Scientist: The target is a bacterial winged helix-turn-helix transcriptional regulator: MPDGPPTWHFLSNHAHVLISIAVDPDLTVRELAQHIGITERAVIRIIGELDEGGFLERTREGRRNHYEVHLDRPLRHPVEAHCTVGDLVQMHLKEEMAGQEG

The starting nanobody, numbered sequentially along its chain, is: QVQLVESGGGSVQAGGSLRLSCAASGNTYVRLYLGWFRQGPGKEREGVASINRGSGKTYYTDSVKGRFTISQDNAKNTIYLQMNSLKPEDTAMYFCAGAATVSRRFLDPDRFDYWGRGTQVTVSS

This is the structural model for those sequences.
């Protein structure tokens, strides 16, 4: 692949949003948008679609909303439906690579 | 099937220290969010400390802040609770718990789905 920005990515922006919230449910819409490189409006739409699909839920705690991500929920497409949201998040975390730096 | 096994409980004088261990086995993805809970005599189960292993963030109930430390072993599916400056009020059955849902309700027992059998901690004056 060229060294410049790629024209496609292996994971959709739905996956990017879901992983980012699962890793840090305190992230704001602005932080998610900046982190992923999409608009805040796109983040809000994607969160709504993930909520409708049952992959996350919005709950209210005081005057802030936060998100709950269901790690045991199977992935959507039949090709990967034997895997869960938790498997997707775990693939992202790379804990073994971080430990090797020490 | 997820299994959680606590160890390290015992009796100690006030001001002393104990270290609890929780070995987790089974489904690896549900071990991303683990916590310690306790239930004293005649009391409801309450959250003590939890860790989001994805972010590394830790959470503590106010009464243990500065005295207790939750930690994890990167090579094992094990978390620890280092309990320093123990008080008689810390006497309780301590439970390890895991969640299939990541949320900001990180000390709410209703958000945890898997539970160990518990280990007793007794702090005498």
């Amino acid at each position: 692949m060229p060294d410049g920005p790629p024209t496609w990515h292996f994971l959709s922006n739905h996956a990017h949003v879901l992983i980012s919230i699962a890793v840090d449910p305190d992230l704001t819409v602005r932080e998610l948008a900046q982190h992923i490189g999409i608009t805040e409006r796109a983040v809000i739409r994607i969160i709504g679609e993930l909520d409708e699909g049952g992959f996350l839920e919005r709950t209210r705690e005081g005057r802030r909303n936060h998100y709950e991500v269901h790690l045991d929920r199977p992935l959507r497409h039949p090709v990967e439906a034997h895997c869960t949201v938790g498997d997707l998040v775990q693939m992202h975390l790379k804990e073994e690579m971080a430990g090797q730096e020490g | 099937q997820v299994q959680l096994v606590e160890s390290g409980g015992g009796s100690v004088q006030a001001g002393g220290s104990l270290r609890l261990s929780c070995a987790a086995s089974g489904n690896t993805y549900v071990r991303l969010y683990l916590g310690w809970f306790r239930q004293g005599p005649g009391k409801e189960r309450e959250g003590v400390a939890s860790i989001n292993r994805g972010s590394g963030k830790t959470y503590y109930t106010d009464s243990v802040k500065g005295r207790f430390t939750i930690s994890q072993d990167n090579a094992k599916n094990t978390i620890y609770l280092q309990m320093n400056s123990l008080k008689p009020e810390d006497t309780a059955m301590y439970f390890c718990a895991g969640a299939a849902t990541v949320s900001r309700r990180f000390l709410d027992p209703d958000r945890f789905d898997y539970w160990g059998r518990g280990t007793q901690v007794t702090v005498s004056s």

Colleague: All the structures and outcomes here are computed predictions, so real binding may differ.

Scientist: What does S55V+S103Q do to the nanobody?

Colleague: It ranks about level with the starting design, which remains the incumbent. Valine at CDR2 position 55 rests against target V23, as serine does. In CDR3, glutamine 103 trades serine's packing on target E68 for glancing contact with target P25, Y67 and E68. Binder K57 also loses its salt bridge to target D24, with no apparent net cost.

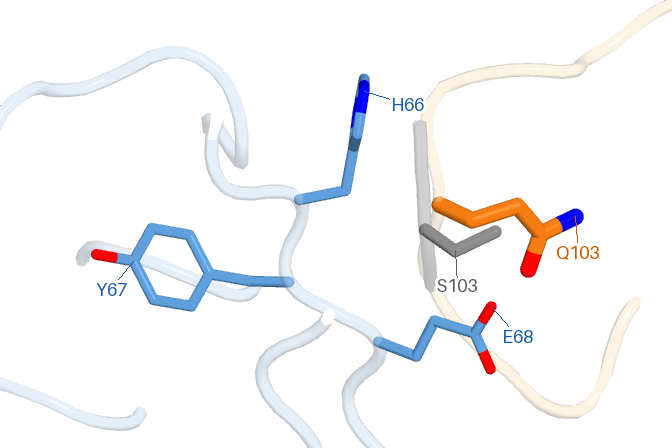
S103Q is shown near target H66, Y67 and E68, with the old side chain gray, the new one orange and the target's residues blue. Here and below, any dashes link polar atoms that lie close in one sampled model; only those that persist from model to model count as bonds in the text.

Scientist: How about R53S+R104I?

Colleague: That mutant is predicted to bind better and becomes the incumbent. Binder R104 forms a salt bridge with target D26 but sits close to the target's positive R64. Isoleucine gives up both interactions and still packs against target P25 and H66. Binder S53 grazes target L93, where arginine has no stable contact. Relief of charge repulsion may help, though the pose also shifts and either replacement could be responsible.

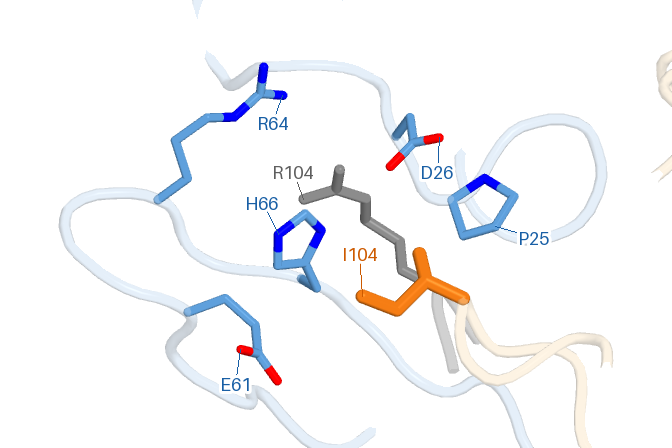
R104I is shown with target P25, D26, E61, R64 and H66.

Scientist: And adding N52S+A99H to that?

Colleague: It scores below the incumbent and is dropped. Binder N52 hydrogen-bonds to the backbone of target V23, which the shorter serine only brushes. Histidine at CDR3 position 99 makes as little contact with target L71 as alanine does. The missing bond may matter, although binder Y33 picks up one to the same backbone and other contacts change too.

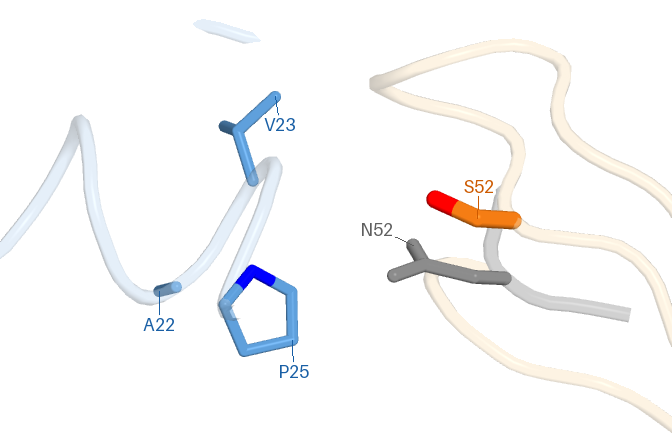
N52S appears beside target A22, V23 and P25.

Scientist: What happens with T101L+I104T?

Colleague: This is a poorer predicted binder. In the incumbent, T101 lies against target E68 and hydrogen-bonds to target H70. Leucine has no hydroxyl for such a bond, and threonine 104 offers target P25 and H66 less nonpolar surface. These are only possible causes, because the mutant cannot be placed reliably on the target.

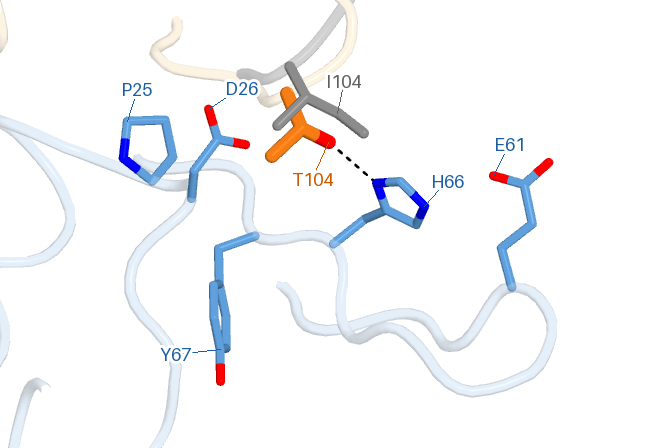
I104T is drawn with target P25, D26, E61, H66 and Y67.

Scientist: Where does G54R+S103D land?

Colleague: Far below the incumbent, with an uncertain binding position. Binder G54 lies just within reach of target V23 and L93, nonpolar company for a large, charged arginine. Binder S103 packs against target E68, so aspartate there would bring two negative charges together. Either mismatch could contribute.

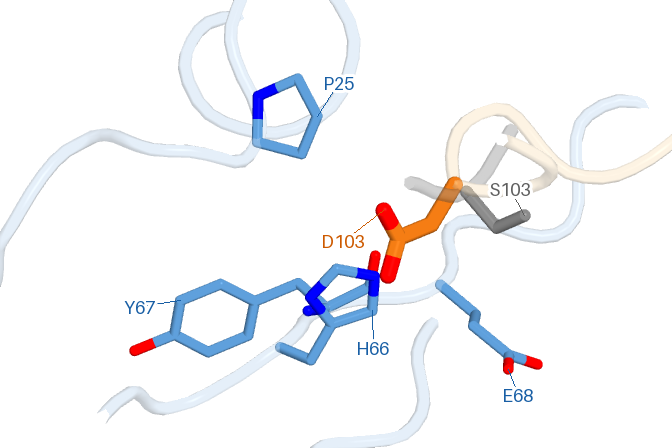
S103D is shown near target P25, H66, Y67 and E68.

Scientist: What about Y29F+N52D?

Colleague: The pair is predicted to be very harmful, and no dependable pose emerges. In CDR1, Y29 lies against target L71, D72 and G86, and phenylalanine keeps its ring but removes the hydroxyl. Aspartate 52 keeps asparagine's shape but adds a charge and cannot donate a side-chain hydrogen bond, which plausibly breaks the link to the target's V23 backbone.

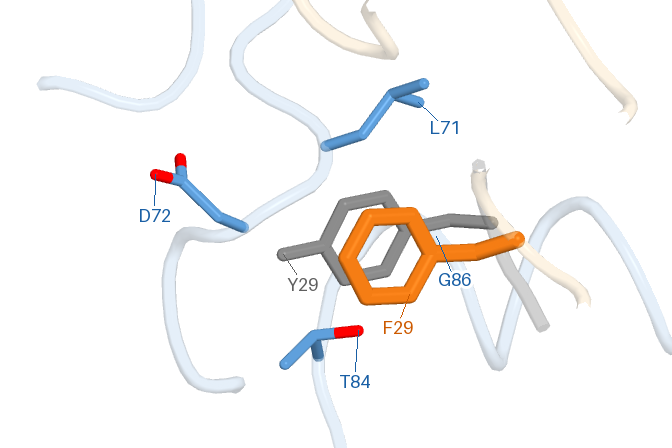
Y29F, overlaid on the earlier design's pose, is shown with target L71, D72, T84 and G86.

Scientist: How does Y29N+G54A+T101S+I104E fare?

Colleague: It ranks higher, and all four replacements carry forward. Binder N29 still packs against target L71 and G86, and now hydrogen-bonds to the target's L71 backbone, D72, T84 and Q90. A compact amide seems to suit this polar patch better than a ring. Nearby, binder N27 and R31 gain bonds to target D72 and Q90 respectively, while binder T28 loses its bond to target D87.

Scientist: What do the other three contribute?

Colleague: Binder A54 settles its methyl group against target V23, and S101 preserves threonine's contacts with target E68 and H70. Binder E104 keeps the packing on target P25 and H66 and adds a hydrogen bond to that histidine. Since all four arrive together, none can take the credit alone.

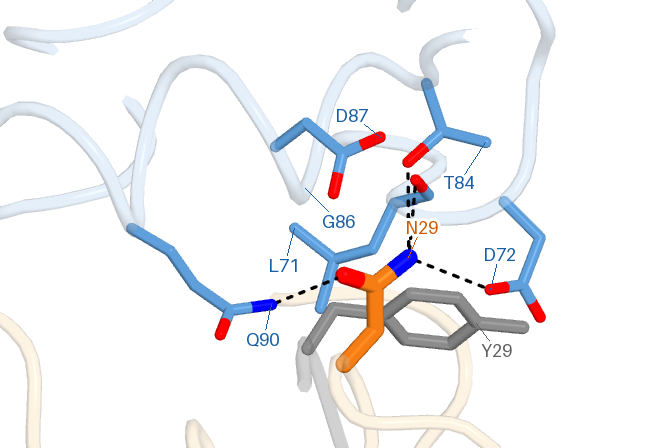
Y29N is shown among target L71, D72, T84, G86, D87 and Q90.

Scientist: What is the prediction for S55G+V102I?

Colleague: It is a better predicted binder and takes over as incumbent. Binder I102 retains valine's backbone hydrogen bond with target V69 and its packing on target A22, and also reaches target L71. The extra carbon may fill that hydrophobic patch more fully. Glycine 55 gives up most of the contact with target V23, while binder N52 gains a bond to the backbone of target A22.

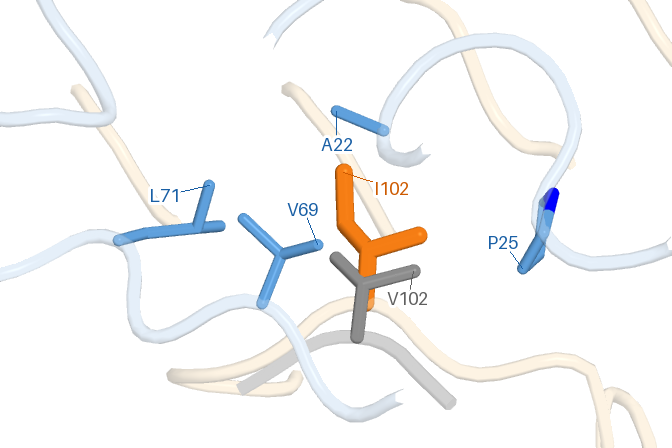
V102I is drawn with target A22, P25, V69 and L71.

Scientist: And A100S+S103T+F106Y, all in CDR3?

Colleague: Together they are predicted to be helpful, so they are kept. The contacts don't explain why. Binder position 100 makes the same backbone bond with target L71, position 103 still rests on target E68, and tyrosine 106 loses phenylalanine's packing against target P25.

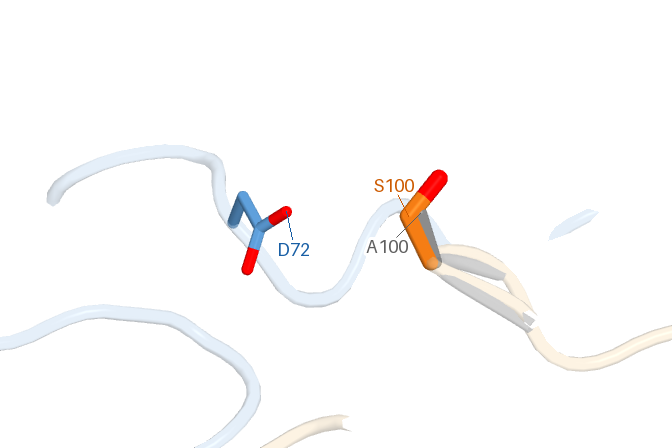
A100S appears next to target D72.

Scientist: What comes of N52D+S101N?

Colleague: It ranks far lower, and its placement is unreliable. The incumbent's N52 bonds to the backbone of target A22, and its S101 bonds to target E68 and H70. Aspartate again removes a donor at 52, and asparagine may not fit the geometry of serine's bonds. Both mutants containing N52D fare very poorly, which casts suspicion on it without isolating it.

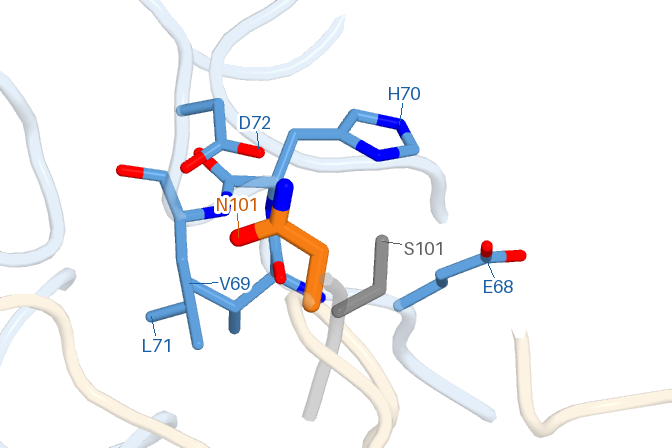
S101N, overlaid on the earlier design's pose, is shown with target E68, V69, H70, L71 and D72.

Scientist: How does S53D+A99V compare?

Colleague: It is predicted to bind much worse, with no trustworthy pose. Binder S53 only skims target L93, and binder A99 only skims target L71, so direct contacts explain little. Added charge at 53 or branching at 99 might disturb the loops, but that is conjecture.

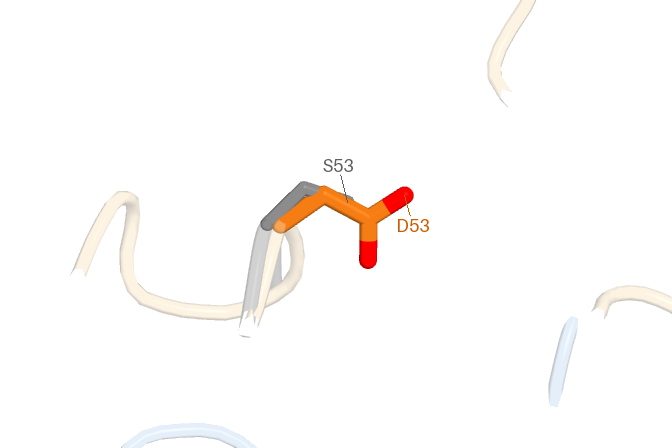
S53D is shown with no target residue close enough to be drawn.

Scientist: What about L32S+A99I?

Colleague: This mutant scores far below the incumbent and cannot be positioned with confidence. In CDR1, L32 packs against target L71, V89 and Q90, and a small polar serine would probably leave that largely hydrophobic surface poorly covered. Isoleucine also adds bulk at 99, just before the CDR3 stretch that pairs with the target's backbone.

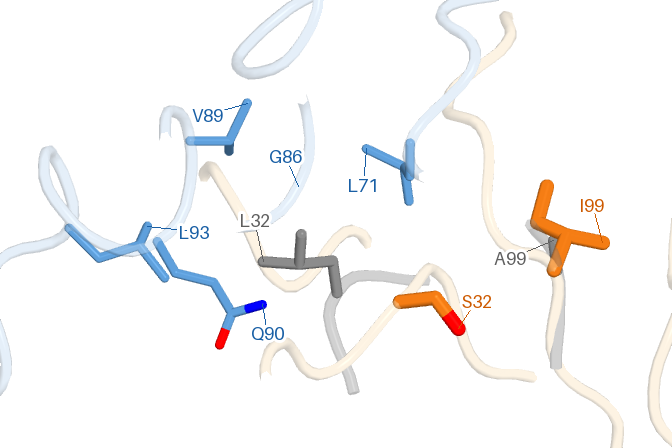
L32S+A99I, overlaid on the earlier design's pose, is shown with target L71, G86, V89, Q90 and L93.

Scientist: And S53E+S101D?

Colleague: It is a much poorer predicted binder. Aspartate 101 would put a negative charge where serine bonds to the target's negative E68, so repulsion is a reasonable guess. Glutamate 53 adds another charge near target L93. The pose is too uncertain to confirm either effect.

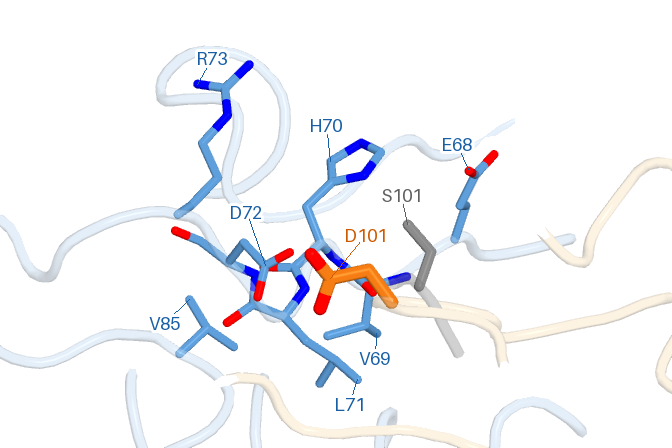
S101D, overlaid on the earlier design's pose, is shown with target residues including E68, H70 and D72.

Scientist: What does A99L+S101W do?

Colleague: It ranks far lower. Tryptophan 101 still leans on target E68 but loses serine's hydrogen bonds to target E68 and H70, and leucine 99 has no lasting target contact. Binder T103 also comes off target E68, while binder E104 ends up near the like charge of target D26. The added bulk seems to displace this part of CDR3.

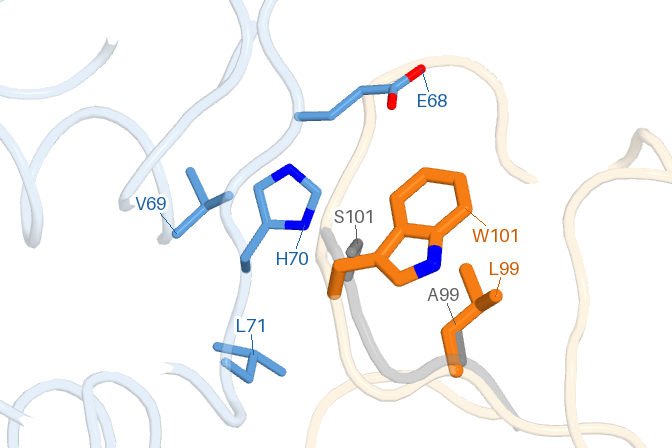
A99L+S101W is drawn with target E68, V69, H70 and L71.

Scientist: How about N29L+K57R?

Colleague: That combination is predicted to be very harmful. Leucine 29 packs against target L71, D72 and G86 but makes none of asparagine's hydrogen bonds, and binder R31 loses its bond to target Q90. Arginine 57 preserves lysine's salt bridge with target D24. The lost CDR1 bonds therefore look the likelier cause, suggesting that similar size is not enough at 29.

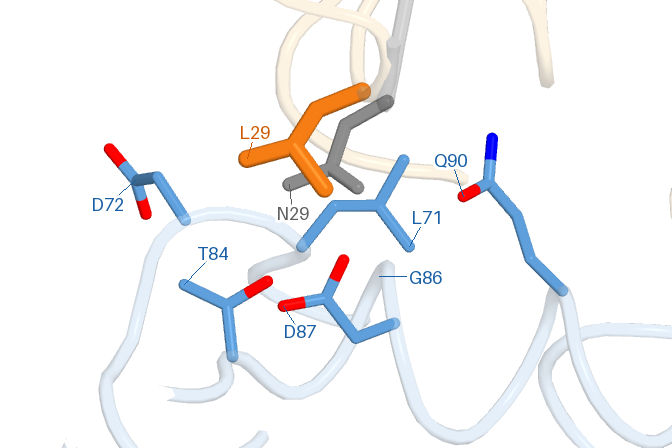
N29L is shown among target L71, D72, T84, G86, D87 and Q90.

Scientist: Where does L32I+G55Q rank?

Colleague: Far lower than the incumbent. Isoleucine 32 keeps leucine's partners and adds target G86, and glutamine 55 packs against target V23, which glycine hardly reaches. However, binder N52 loses its bond to the target's A22 backbone, and binder K57 its salt bridge to target D24. The extra packing may come at the expense of CDR2's polar contacts.

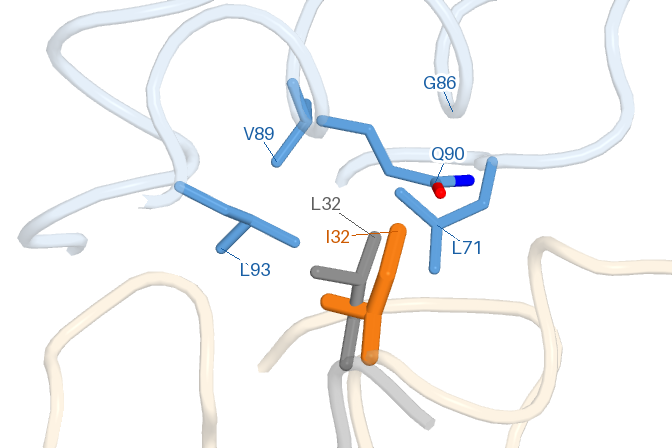
L32I appears with target L71, G86, V89, Q90 and L93.

Scientist: What happens with S53T+T103S?

Colleague: It is predicted to bind worse. One methyl group is added and another removed, yet binder position 53 still grazes target L93 and position 103 still rests against target E68. The contacts offer no explanation.

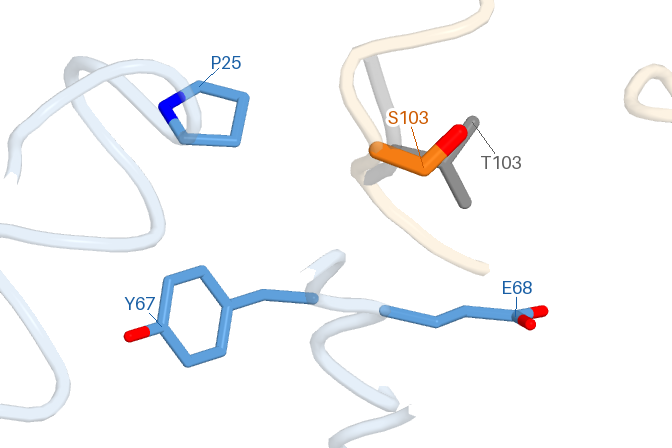
T103S is shown beside target P25, Y67 and E68.

Scientist: And N29I+R31H?

Colleague: It scores far below the incumbent. Isoleucine 29 holds no steady contact with the target, so asparagine's whole network disappears. Histidine 31 exchanges arginine's bond to target Q90 for packing on target G86 and D87 and hydrogen bonds to the latter. Those gains apparently do not make up for the losses.

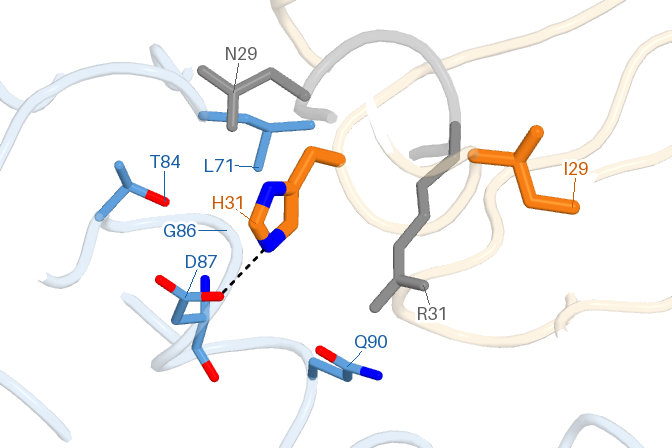
N29I+R31H is shown with target L71, T84, G86, D87 and Q90, with the old binder overlaid on the new pose.

Scientist: What about N29Q+G55V+I102V+Y114K?

Colleague: It is a much poorer predicted binder, so the incumbent stays. Glutamine 29 keeps an amide but loses stable contact with the target, suggesting that length matters as well as chemistry. Valine 102 keeps the backbone bond to target V69 but no longer reaches target A22, and binder S101 loses its bond to target H70. Valine 55 gains packing on target V23 and L93, while lysine 114 loses tyrosine's faint contact with target D72.

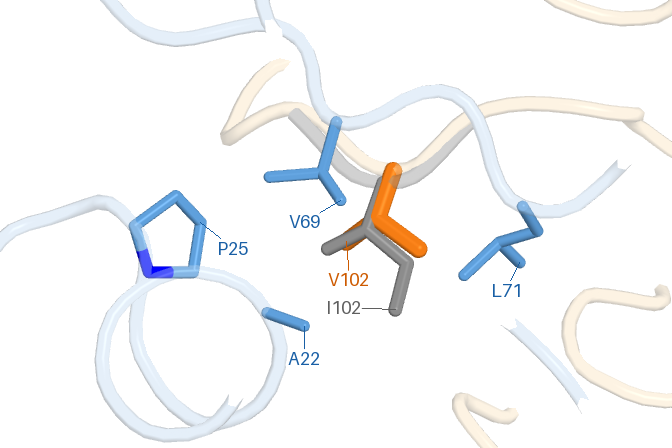
I102V is drawn with target A22, P25, V69 and L71.

Scientist: Which design is best overall?

Colleague: The one carrying Y29N+R53S+G54A+S55G+A100S+T101S+V102I+S103T+R104E+F106Y. It ranks far higher than the starting nanobody, and its interface is predicted with confidence. Its sequence is: QVQLVESGGGSVQAGGSLRLSCAASGNTNVRLYLGWFRQGPGKEREGVASINSAGGKTYYTDSVKGRFTISQDNAKNTIYLQMNSLKPEDTAMYFCAGASSITERYLDPDRFDYWGRGTQVTVSS

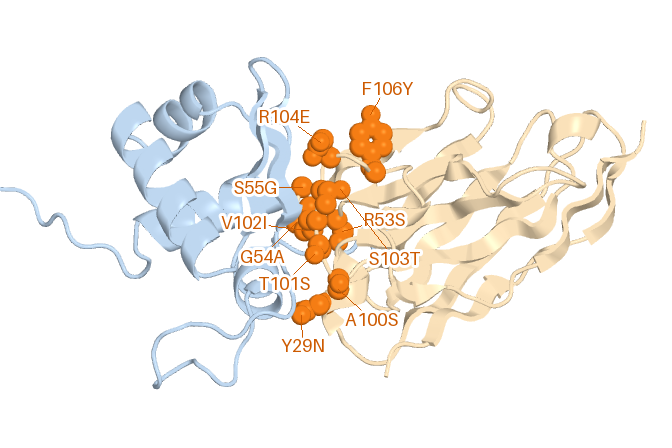
The whole final complex is shown with the target pale blue, the binder pale orange and the side chains that differ from the start as orange spheres.

Scientist: So what does this target want from a binder?

Colleague: Every mutant combines replacements, so preferences at single positions are inferences. The predictions favor a CDR3 whose backbone at 100 and 102 bonds to target L71 and V69. Along that stretch, they favor a small hydroxyl side chain at 101 for target E68 and H70, isoleucine at 102 for target A22, P25 and L71, and threonine at 103 against target E68. Glutamate at 104 can both pack against and bond to target H66.

In CDR1, they favor asparagine at 29, bonding to the target's L71 backbone, D72, T84 and Q90, with leucine at 32 covering target L71 and V89. In CDR2, they favor asparagine at 52 to reach the target's backbone, small residues at 53 to 55, and a positive charge at 57 facing target D24.

The predictions argue against acidic residues at binder positions 52, 53, 101 and 103, anything bulkier than alanine at 99, large side chains at 101, and hydrophobic or longer substitutes for asparagine 29. Extra packing is not expected to pay if it costs the interface its hydrogen bonds.